A helical minibinder against a Streptomyces AbfB domain

The surface covered by the binder was a patch of strands and connecting loops, with a bit of helix, on an AbfB domain-containing protein from an unclassified Streptomyces. It mixed charged side chains with aromatic and aliphatic ones. Every structure and binding outcome here came from prediction, and none from experiment.

The target sequence: MLQSRNLPTFFLRHQNAEGELNEFDRNFGQDFMFEIVEDSIGERRAVRFKAVNDGFGGSASKMFLRHKNYRILLEDEERTSNPELFRKDSTFFPHLGLASPNGASPLEGLSFEATNVERHFIRHFDFHLFIGVKVPGDIHFEGDATWVKTAPF

The starting binder, 84 residues long: QSFETLEEGHEYLEGVVKELAEKNPENREALEKLLEHQREEARADAEENKEESPEERQEDVDRFASMLRLFSPEQLIARAEALQ

Modelled complex:
């Protein structure tokens, strides 16, 4: 599960095929569970986020988080008409968390940069998930973009 | 801002970026690169959405409209700078 660093009772989930930020709900616990799949872009390590279900009561063989027009969505890689773009949109470079005070420990959080949209990180905004860039004066960006890996409940 | 089609939404955004580039000559090259990036996204959306149902198309329009709240002038400038 991915816990928000700055809203620590809230977790990344999918709902209606969209990335959302909610408090944990045991009635929909699988919607909060993602497998972190290793990938690479060139020699640089990247990751993908594979859901454990399709959000409609089925099982997920190829359901990944991806960005599309900056919105984080959950989509089936097997149904895409553009597999190369899908892979690019679903891969992220892990960073030490942008909100980490000393910046030294993955245990304090991680941030995930889109591999194909430079400096855009998975962040929450108004309880929805987007990729976004730091705007001067946005004092919440680093916290909104920092995630803590946690064990499933 | 609301739109009836995703194409209308993309056309609106393109117009906003073009106007911003005209008003900011020092950032014109970066904003033109951003414009080309947005055009590529529009073409990718059109290709990926050919097989969508009417309900899926409406959801895409609604998502795009909601997402446009993130495209303030400050956000567009920050994105253009990030692409340089």
């Amino acid at each position: 599960m991915l816990q928000s660093r700055n809203l620590p009772t809230f977790f990344l989930r999918h709902q209606n095929a969209e990335g959302e930020l909610n408090e944990f709900d045991r009635n929909f616990g699988q919607d909060f569970m993602f497998e972190i799949v290793e990938d690479s872009i060139g020699e640089r390590r990247a990751v993908r986020f594979k859901a454990v279900n399709d959000g409609f009561g089925g099982s997920a063989s190829k359901m990944f988080l991806r960005h599309k027009n900056y919105r984080i969505l959950l989509e089936d890689e097997e149904r895409t008409s553009n597999p190369e773009l899908f892979r690019k949109d679903s891969t992220f470079f892990p960073h030490l968390g942008l909100a980490s005070p000393n910046g030294a420990s993955p245990l304090e959080g991680l941030s995930f940069e889109a591999t194909n949209v430079e400096r855009h990180f998975i962040r929450h905004f108004d309880f929805h998930l987007f990729i976004g860039v730091k705007v001067p004066g946005d004092i919440h960006f680093e916290g909104d973009a920092t995630w803590v890996k946690t064990a499933p409940f | 801002q609301s739109f009836e089609t995703l194409e209308e939404g993309h056309e609106y955004l393109e117009g906003v970026v073009k106007e911003l580039a005209e008003k900011n000559p020092e950032n014109r090259e970066a904003l033109e690169k951003l414009l080309e990036h947005q055009r590529e996204e529009a073409r990718a959306d059109a290709e990926e959405n050919k097989e969508e149902s009417p309900e899926e198309r409406q959801e895409d329009v609604d998502r795009f409209a909601s997402m446009l709240r993130l495209f303030s002038p400050e956000q567009l400038i920050a994105r253009a700078e990030a692409l340089q």

The starting design could not be placed on the target with confidence. Each variant was built on the current lead, the best design up to that point, and compared with it.

The first mutation was L70→M in binder helix 3, where the leucine had no reliable contacts to read. When it was modeled, the complex was destabilized. The placement stayed uncertain, so there was no structural explanation, and the starting design remained the current lead.

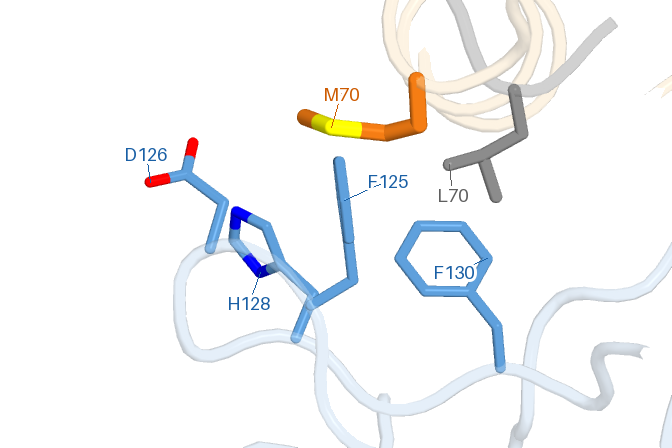
L70→M with target F125, D126, H128 and F130, showing the old side chain in gray, the new one in orange and target residues in blue. These views use one predicted model apiece and draw its polar contacts as dashes; the text counts only contacts that most of the models share.

Next came E51→S in helix 2 together with E74→V in helix 4, neither glutamate having a known partner. This form was predicted to grip the target more tightly and became the current lead. A pose now emerged, with V74 against target V135 and S51 making no lasting contact. Valine is a plausible partner for another valine, but the two mutations were never separated, so neither could take the credit.

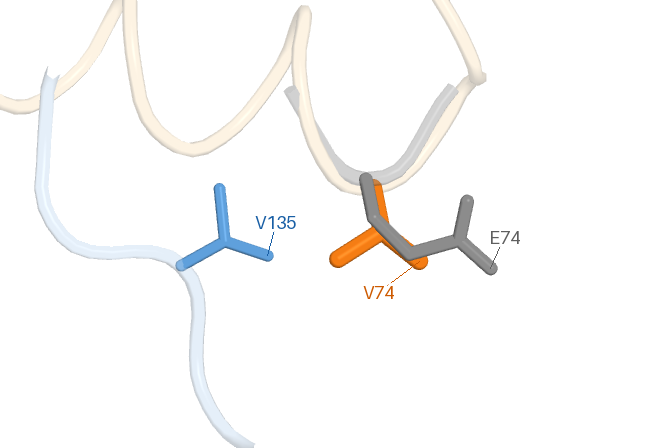
E74→V with target V135.

E48→R replaced a helix 2 glutamate that formed salt bridges with target R66 and K68, though it also lay near the target's own E75. The bottom line was poorer predicted binding. The pose became unreliable, probably because attraction to that basic pair had turned into repulsion.

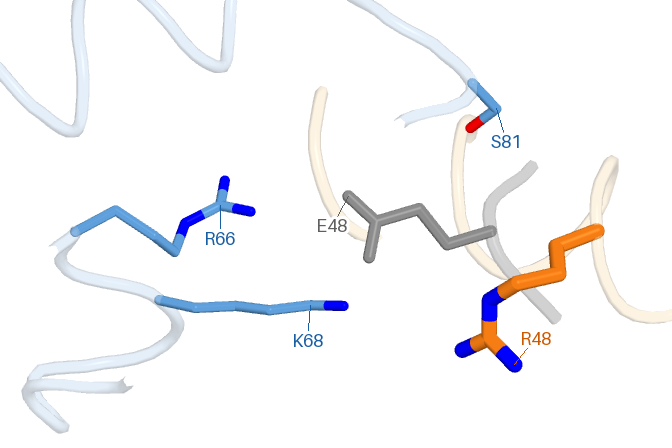
E48→R with target R66, K68 and S81.

Q38→E altered a helix 2 glutamine that hydrogen-bonded to target Y70. The predicted effect was weaker binding, and the model could no longer settle on a placement. Glutamate has nearly the same shape, but it cannot donate a hydrogen bond and is costly to shield from water; either might have mattered beside the tyrosine.

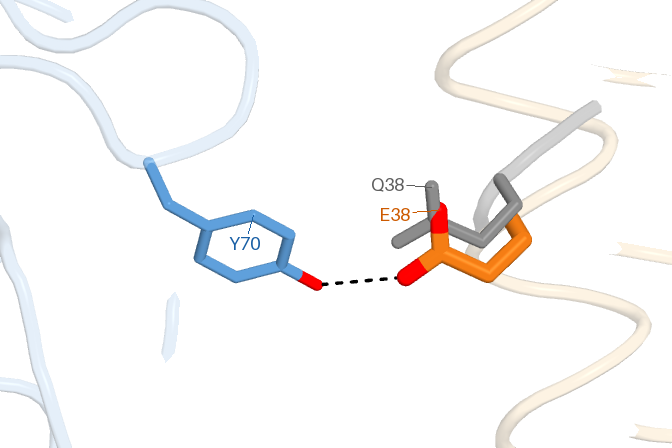
Q38→E with target Y70.

E56→F put an aromatic ring in helix 3, where the glutamate had no consistent contact with the target. The modeled complex was greatly destabilized and had no dependable pose. The contacts did not explain so large a loss.

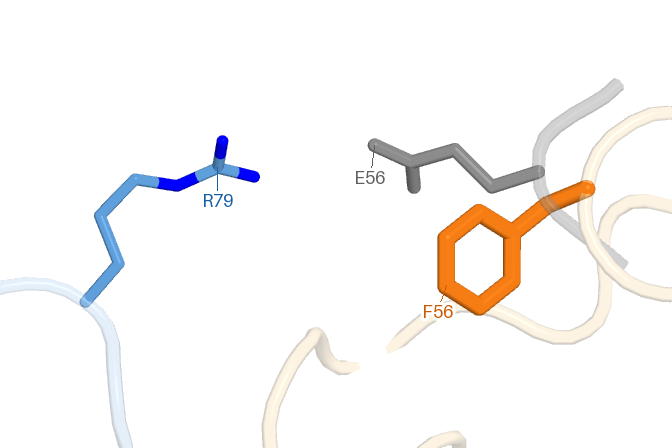
E56→F with target R79.

A44→E changed a helix 2 alanine that only grazed target L85. This form was expected to grip less tightly, and its position became uncertain. A longer, charged side chain may have fitted badly so near the leucine.

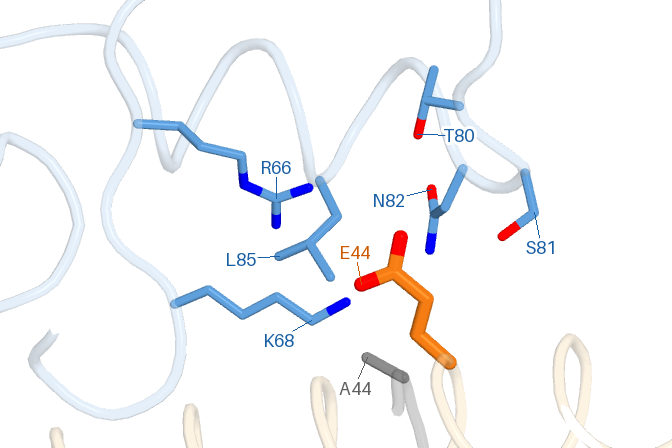
A44→E with target R66, K68, N82 and L85.

E48→W returned to the glutamate paired with target R66 and K68. Predicted binding was poorer, again without a trustworthy pose. Since both a neutral and a positive replacement had failed, the salt bridges seemed worth more than any relief of repulsion from target E75.

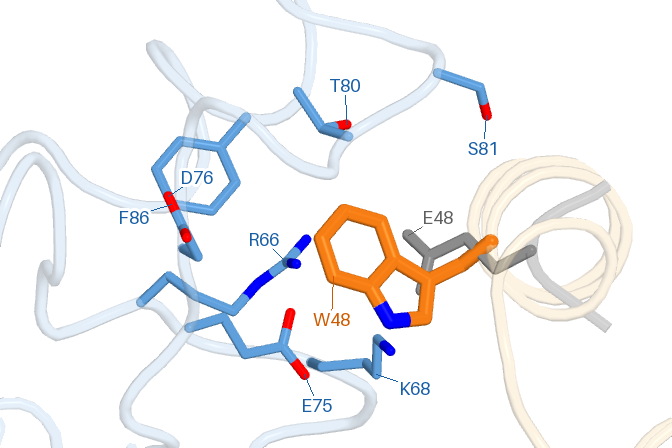
E48→W with target R66, K68, E75 and F86.

H37→D was combined with E56→A. The histidine, in helix 2, brushed target Y70 and V117, while the glutamate had no regular partner. The computed effect was much weaker binding, with the placement lost. Aspartate might have suited those largely nonpolar neighbors poorly, but binder position 56 had already proved sensitive, so the blame could not be assigned.

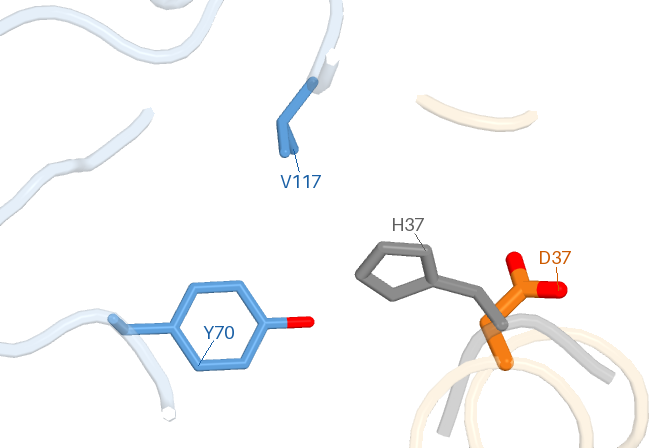
H37→D with target Y70 and V117.

E47→S came with A82→S. The helix 2 glutamate made no persistent contact, whereas the helix 4 alanine rested against target R119 and shared a backbone hydrogen bond with it. When the pair was modeled, the complex was strongly destabilized and its geometry became unclear. Serine can keep a backbone bond, but it is more polar than alanine and less favorable in a helix. Either substitution could have been responsible.

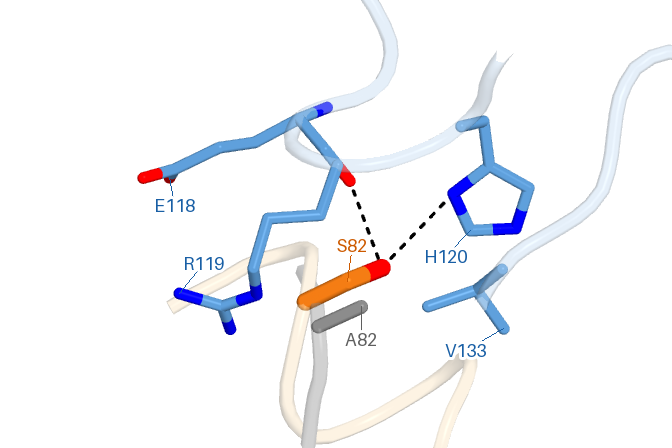
A82→S with target E118, R119, H120 and V133.

R63→Y and R79→W exchanged two binder arginines for aromatics. R63, in helix 3, lay against target E18, R71 and L73 and formed a salt bridge with E18. R79, in helix 4, leaned on target Y70 and H120 and hydrogen-bonded to the histidine. This form was predicted to grip far less tightly, and no clear pose survived. Rings probably could not reproduce the reach and polar bonding of the arginines, though their separate shares of the loss were unknown.

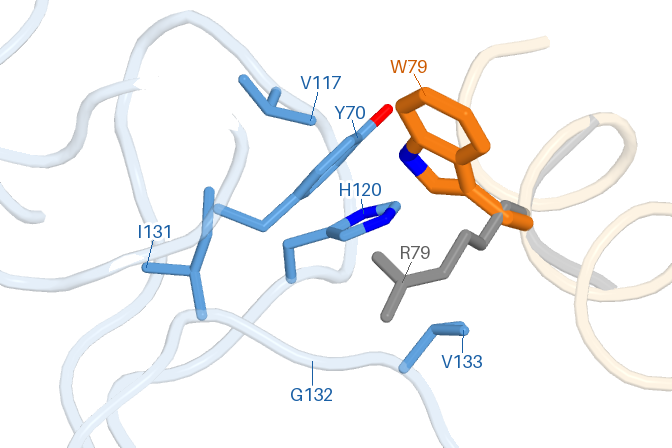
R79→W, laid onto the earlier design's pose, with target Y70, V117, H120, I131 and V133.

Q75→E changed a helix 4 glutamine that sat against target V135. It came down to greatly improved predicted binding, and this variant became the current lead. The binder's new E75 hardly reached V135, but other contacts shifted. Binder H37 and Q38 now packed against target V117 and Y70 respectively, and binder R79 gained a hydrogen bond to the backbone of target I131, while binder E81 lost a backbone bond to target R119. The benefit seemed indirect: the glutamate, one helical turn from R79, may have steadied that arginine or let the helix seat differently.

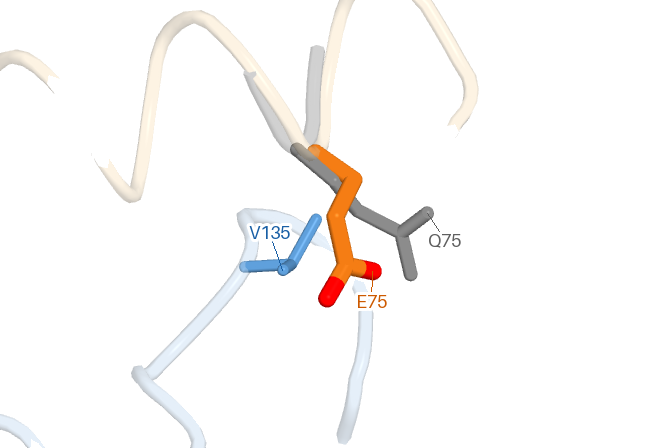
Q75→E with target V135.

R79→M then changed that arginine alone. By now it contacted target Y70, H120 and V133 and hydrogen-bonded to both H120 and the I131 backbone. The predicted effect was much weaker binding. Methionine still lay against Y70 and H120, but the hydrogen bonds and the V133 contact were gone, and binder E75 settled onto target V135. Nonpolar packing was apparently no substitute for the guanidinium group, which also fitted the earlier result with tryptophan.

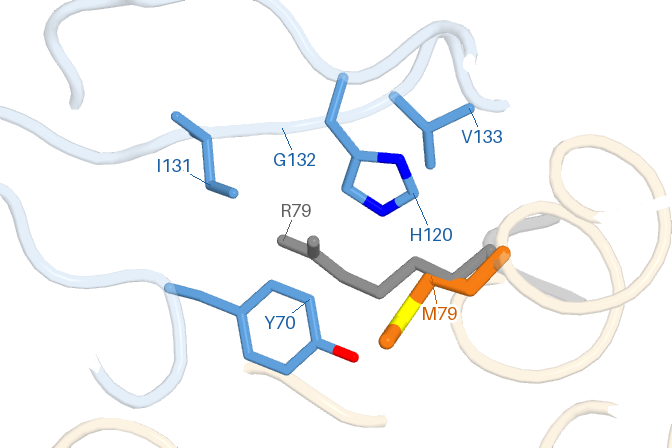
R79→M with target Y70, H120, I131 and V133.

A44→L enlarged the alanine that just reached target L85. In the model, the complex was destabilized. The new leucine did pack against L85, so an added hydrophobic contact was no guarantee of a gain. With glutamate also disfavored, I inferred that this position had little room to spare.

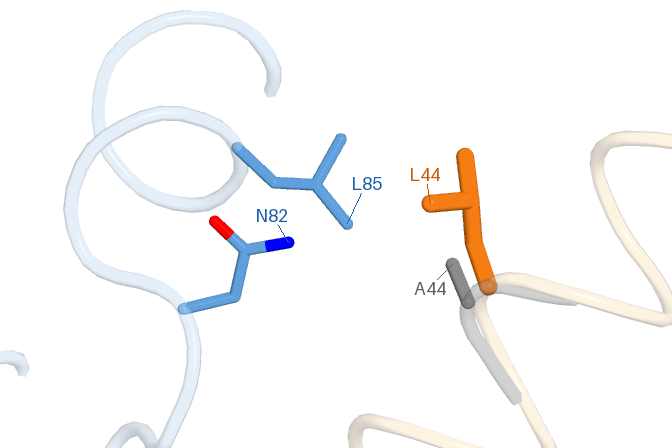
A44→L with target N82 and L85.

E41→N removed a helix 2 negative charge that lay close to target D89. This form was predicted to grip more tightly and took over as the current lead. The asparagine made only glancing contact with target N69 and Y70, so relief of charge repulsion was the likelier reason.

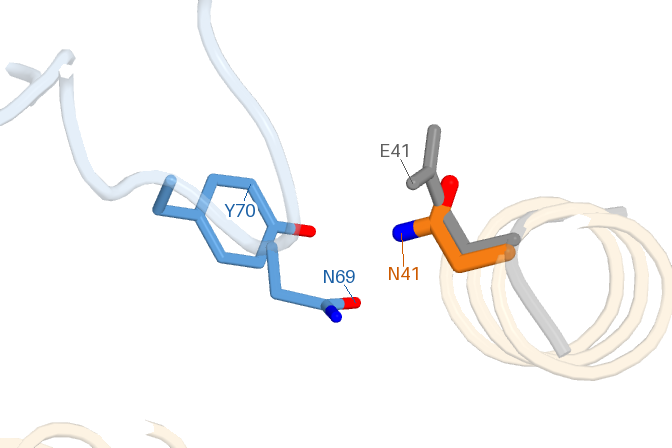
E41→N with target N69 and Y70.

M67→T shortened a helix 3 side chain that rested on target N69 and Y70. Predicted binding was essentially unaffected, and the methionine stayed. Threonine contacted target R71 instead, and binder R63 ended up near the like charge of that same arginine. The gains and losses may simply have balanced.

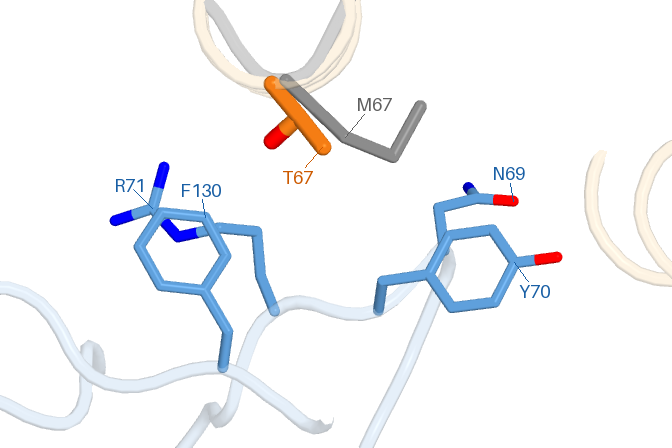
M67→T with target N69, Y70, R71 and F130.

F71→M replaced a binder loop phenylalanine that packed against target Y70. Binding was expected to be neither stronger nor weaker, and the current lead was kept. Methionine preserved the contact, suggesting that nonpolar bulk mattered more here than an aromatic ring.

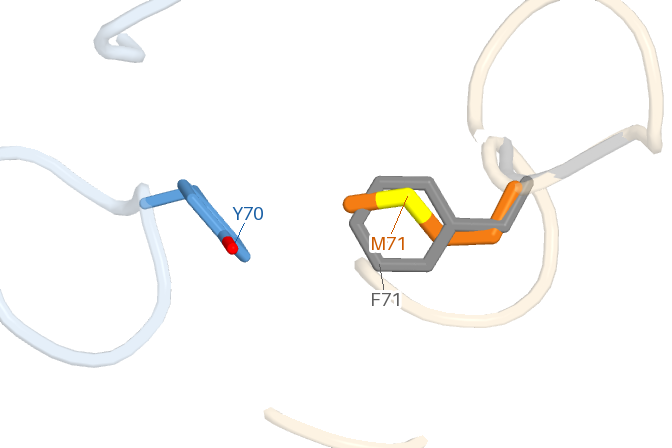
F71→M with target Y70.

F64→Y added a hydroxyl to a helix 3 ring that lay against target N69. When it was modeled, the complex was severely destabilized and could not be positioned reliably. The hydroxyl may have lacked space or a bonding partner, either at the interface or within the binder.

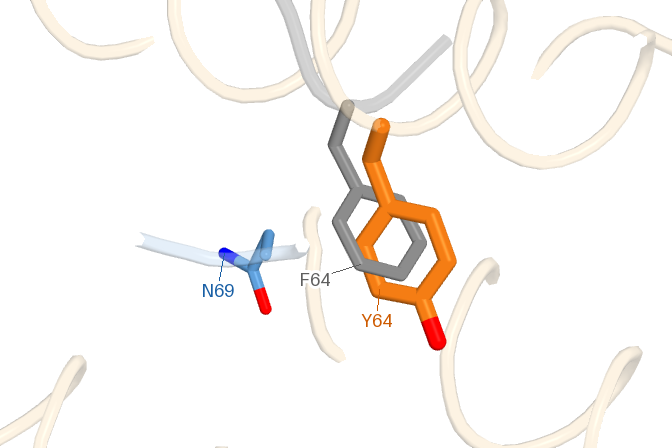
F64→Y with target N69.

The best design overall carried E41→N, E51→S, E74→V and Q75→E. Its predicted binding was far better than that of the start, and its interface was modeled with confidence.

Its sequence: QSFETLEEGHEYLEGVVKELAEKNPENREALEKLLEHQRENARADAEENKSESPEERQEDVDRFASMLRLFSPVELIARAEALQ

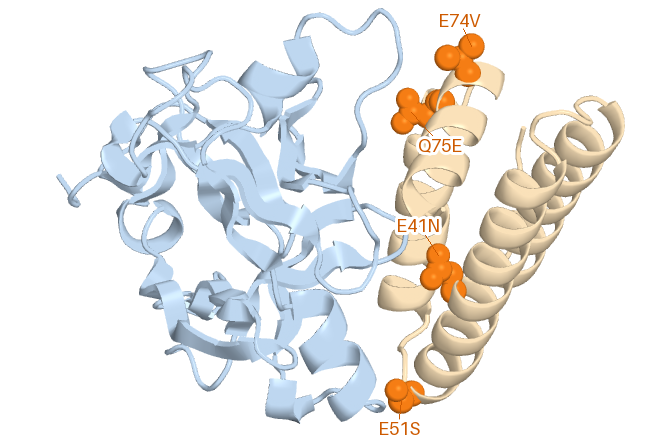
The final complex, with the target in pale blue, the binder in pale orange and the side chains that differ from the start as orange spheres.

The predictions favored a binder that gathered around target N69 and Y70. Binder Q38 hydrogen-bonded to the tyrosine and D45 to the asparagine, while F64, M67 and F71 supplied packing. Binder position 64 preferred phenylalanine to tyrosine, whereas 67 tolerated threonine and 71 methionine. Further out, binder L70 met target F125 and F130, H37 and L83 met target V117, A78 met target V135, and A82 met target V133 and R119, although most of these were never tested singly.

Among the charged side chains, the predictions favored arginine at binder position 79 for its bonds to target H120 and the I131 backbone, glutamate at 75, and an acid at 48 facing target K68. Binder R63 paired with target E18 but was only changed alongside R79. A small residue suited binder position 44 and a neutral one suited 41. The things to avoid were an acid at binder positions 38 or 41, bulk at 44, and trading salt bridges or hydrogen bonds for hydrophobic surface. Binder E56 was also best left alone, even though it had no steady partner on the target.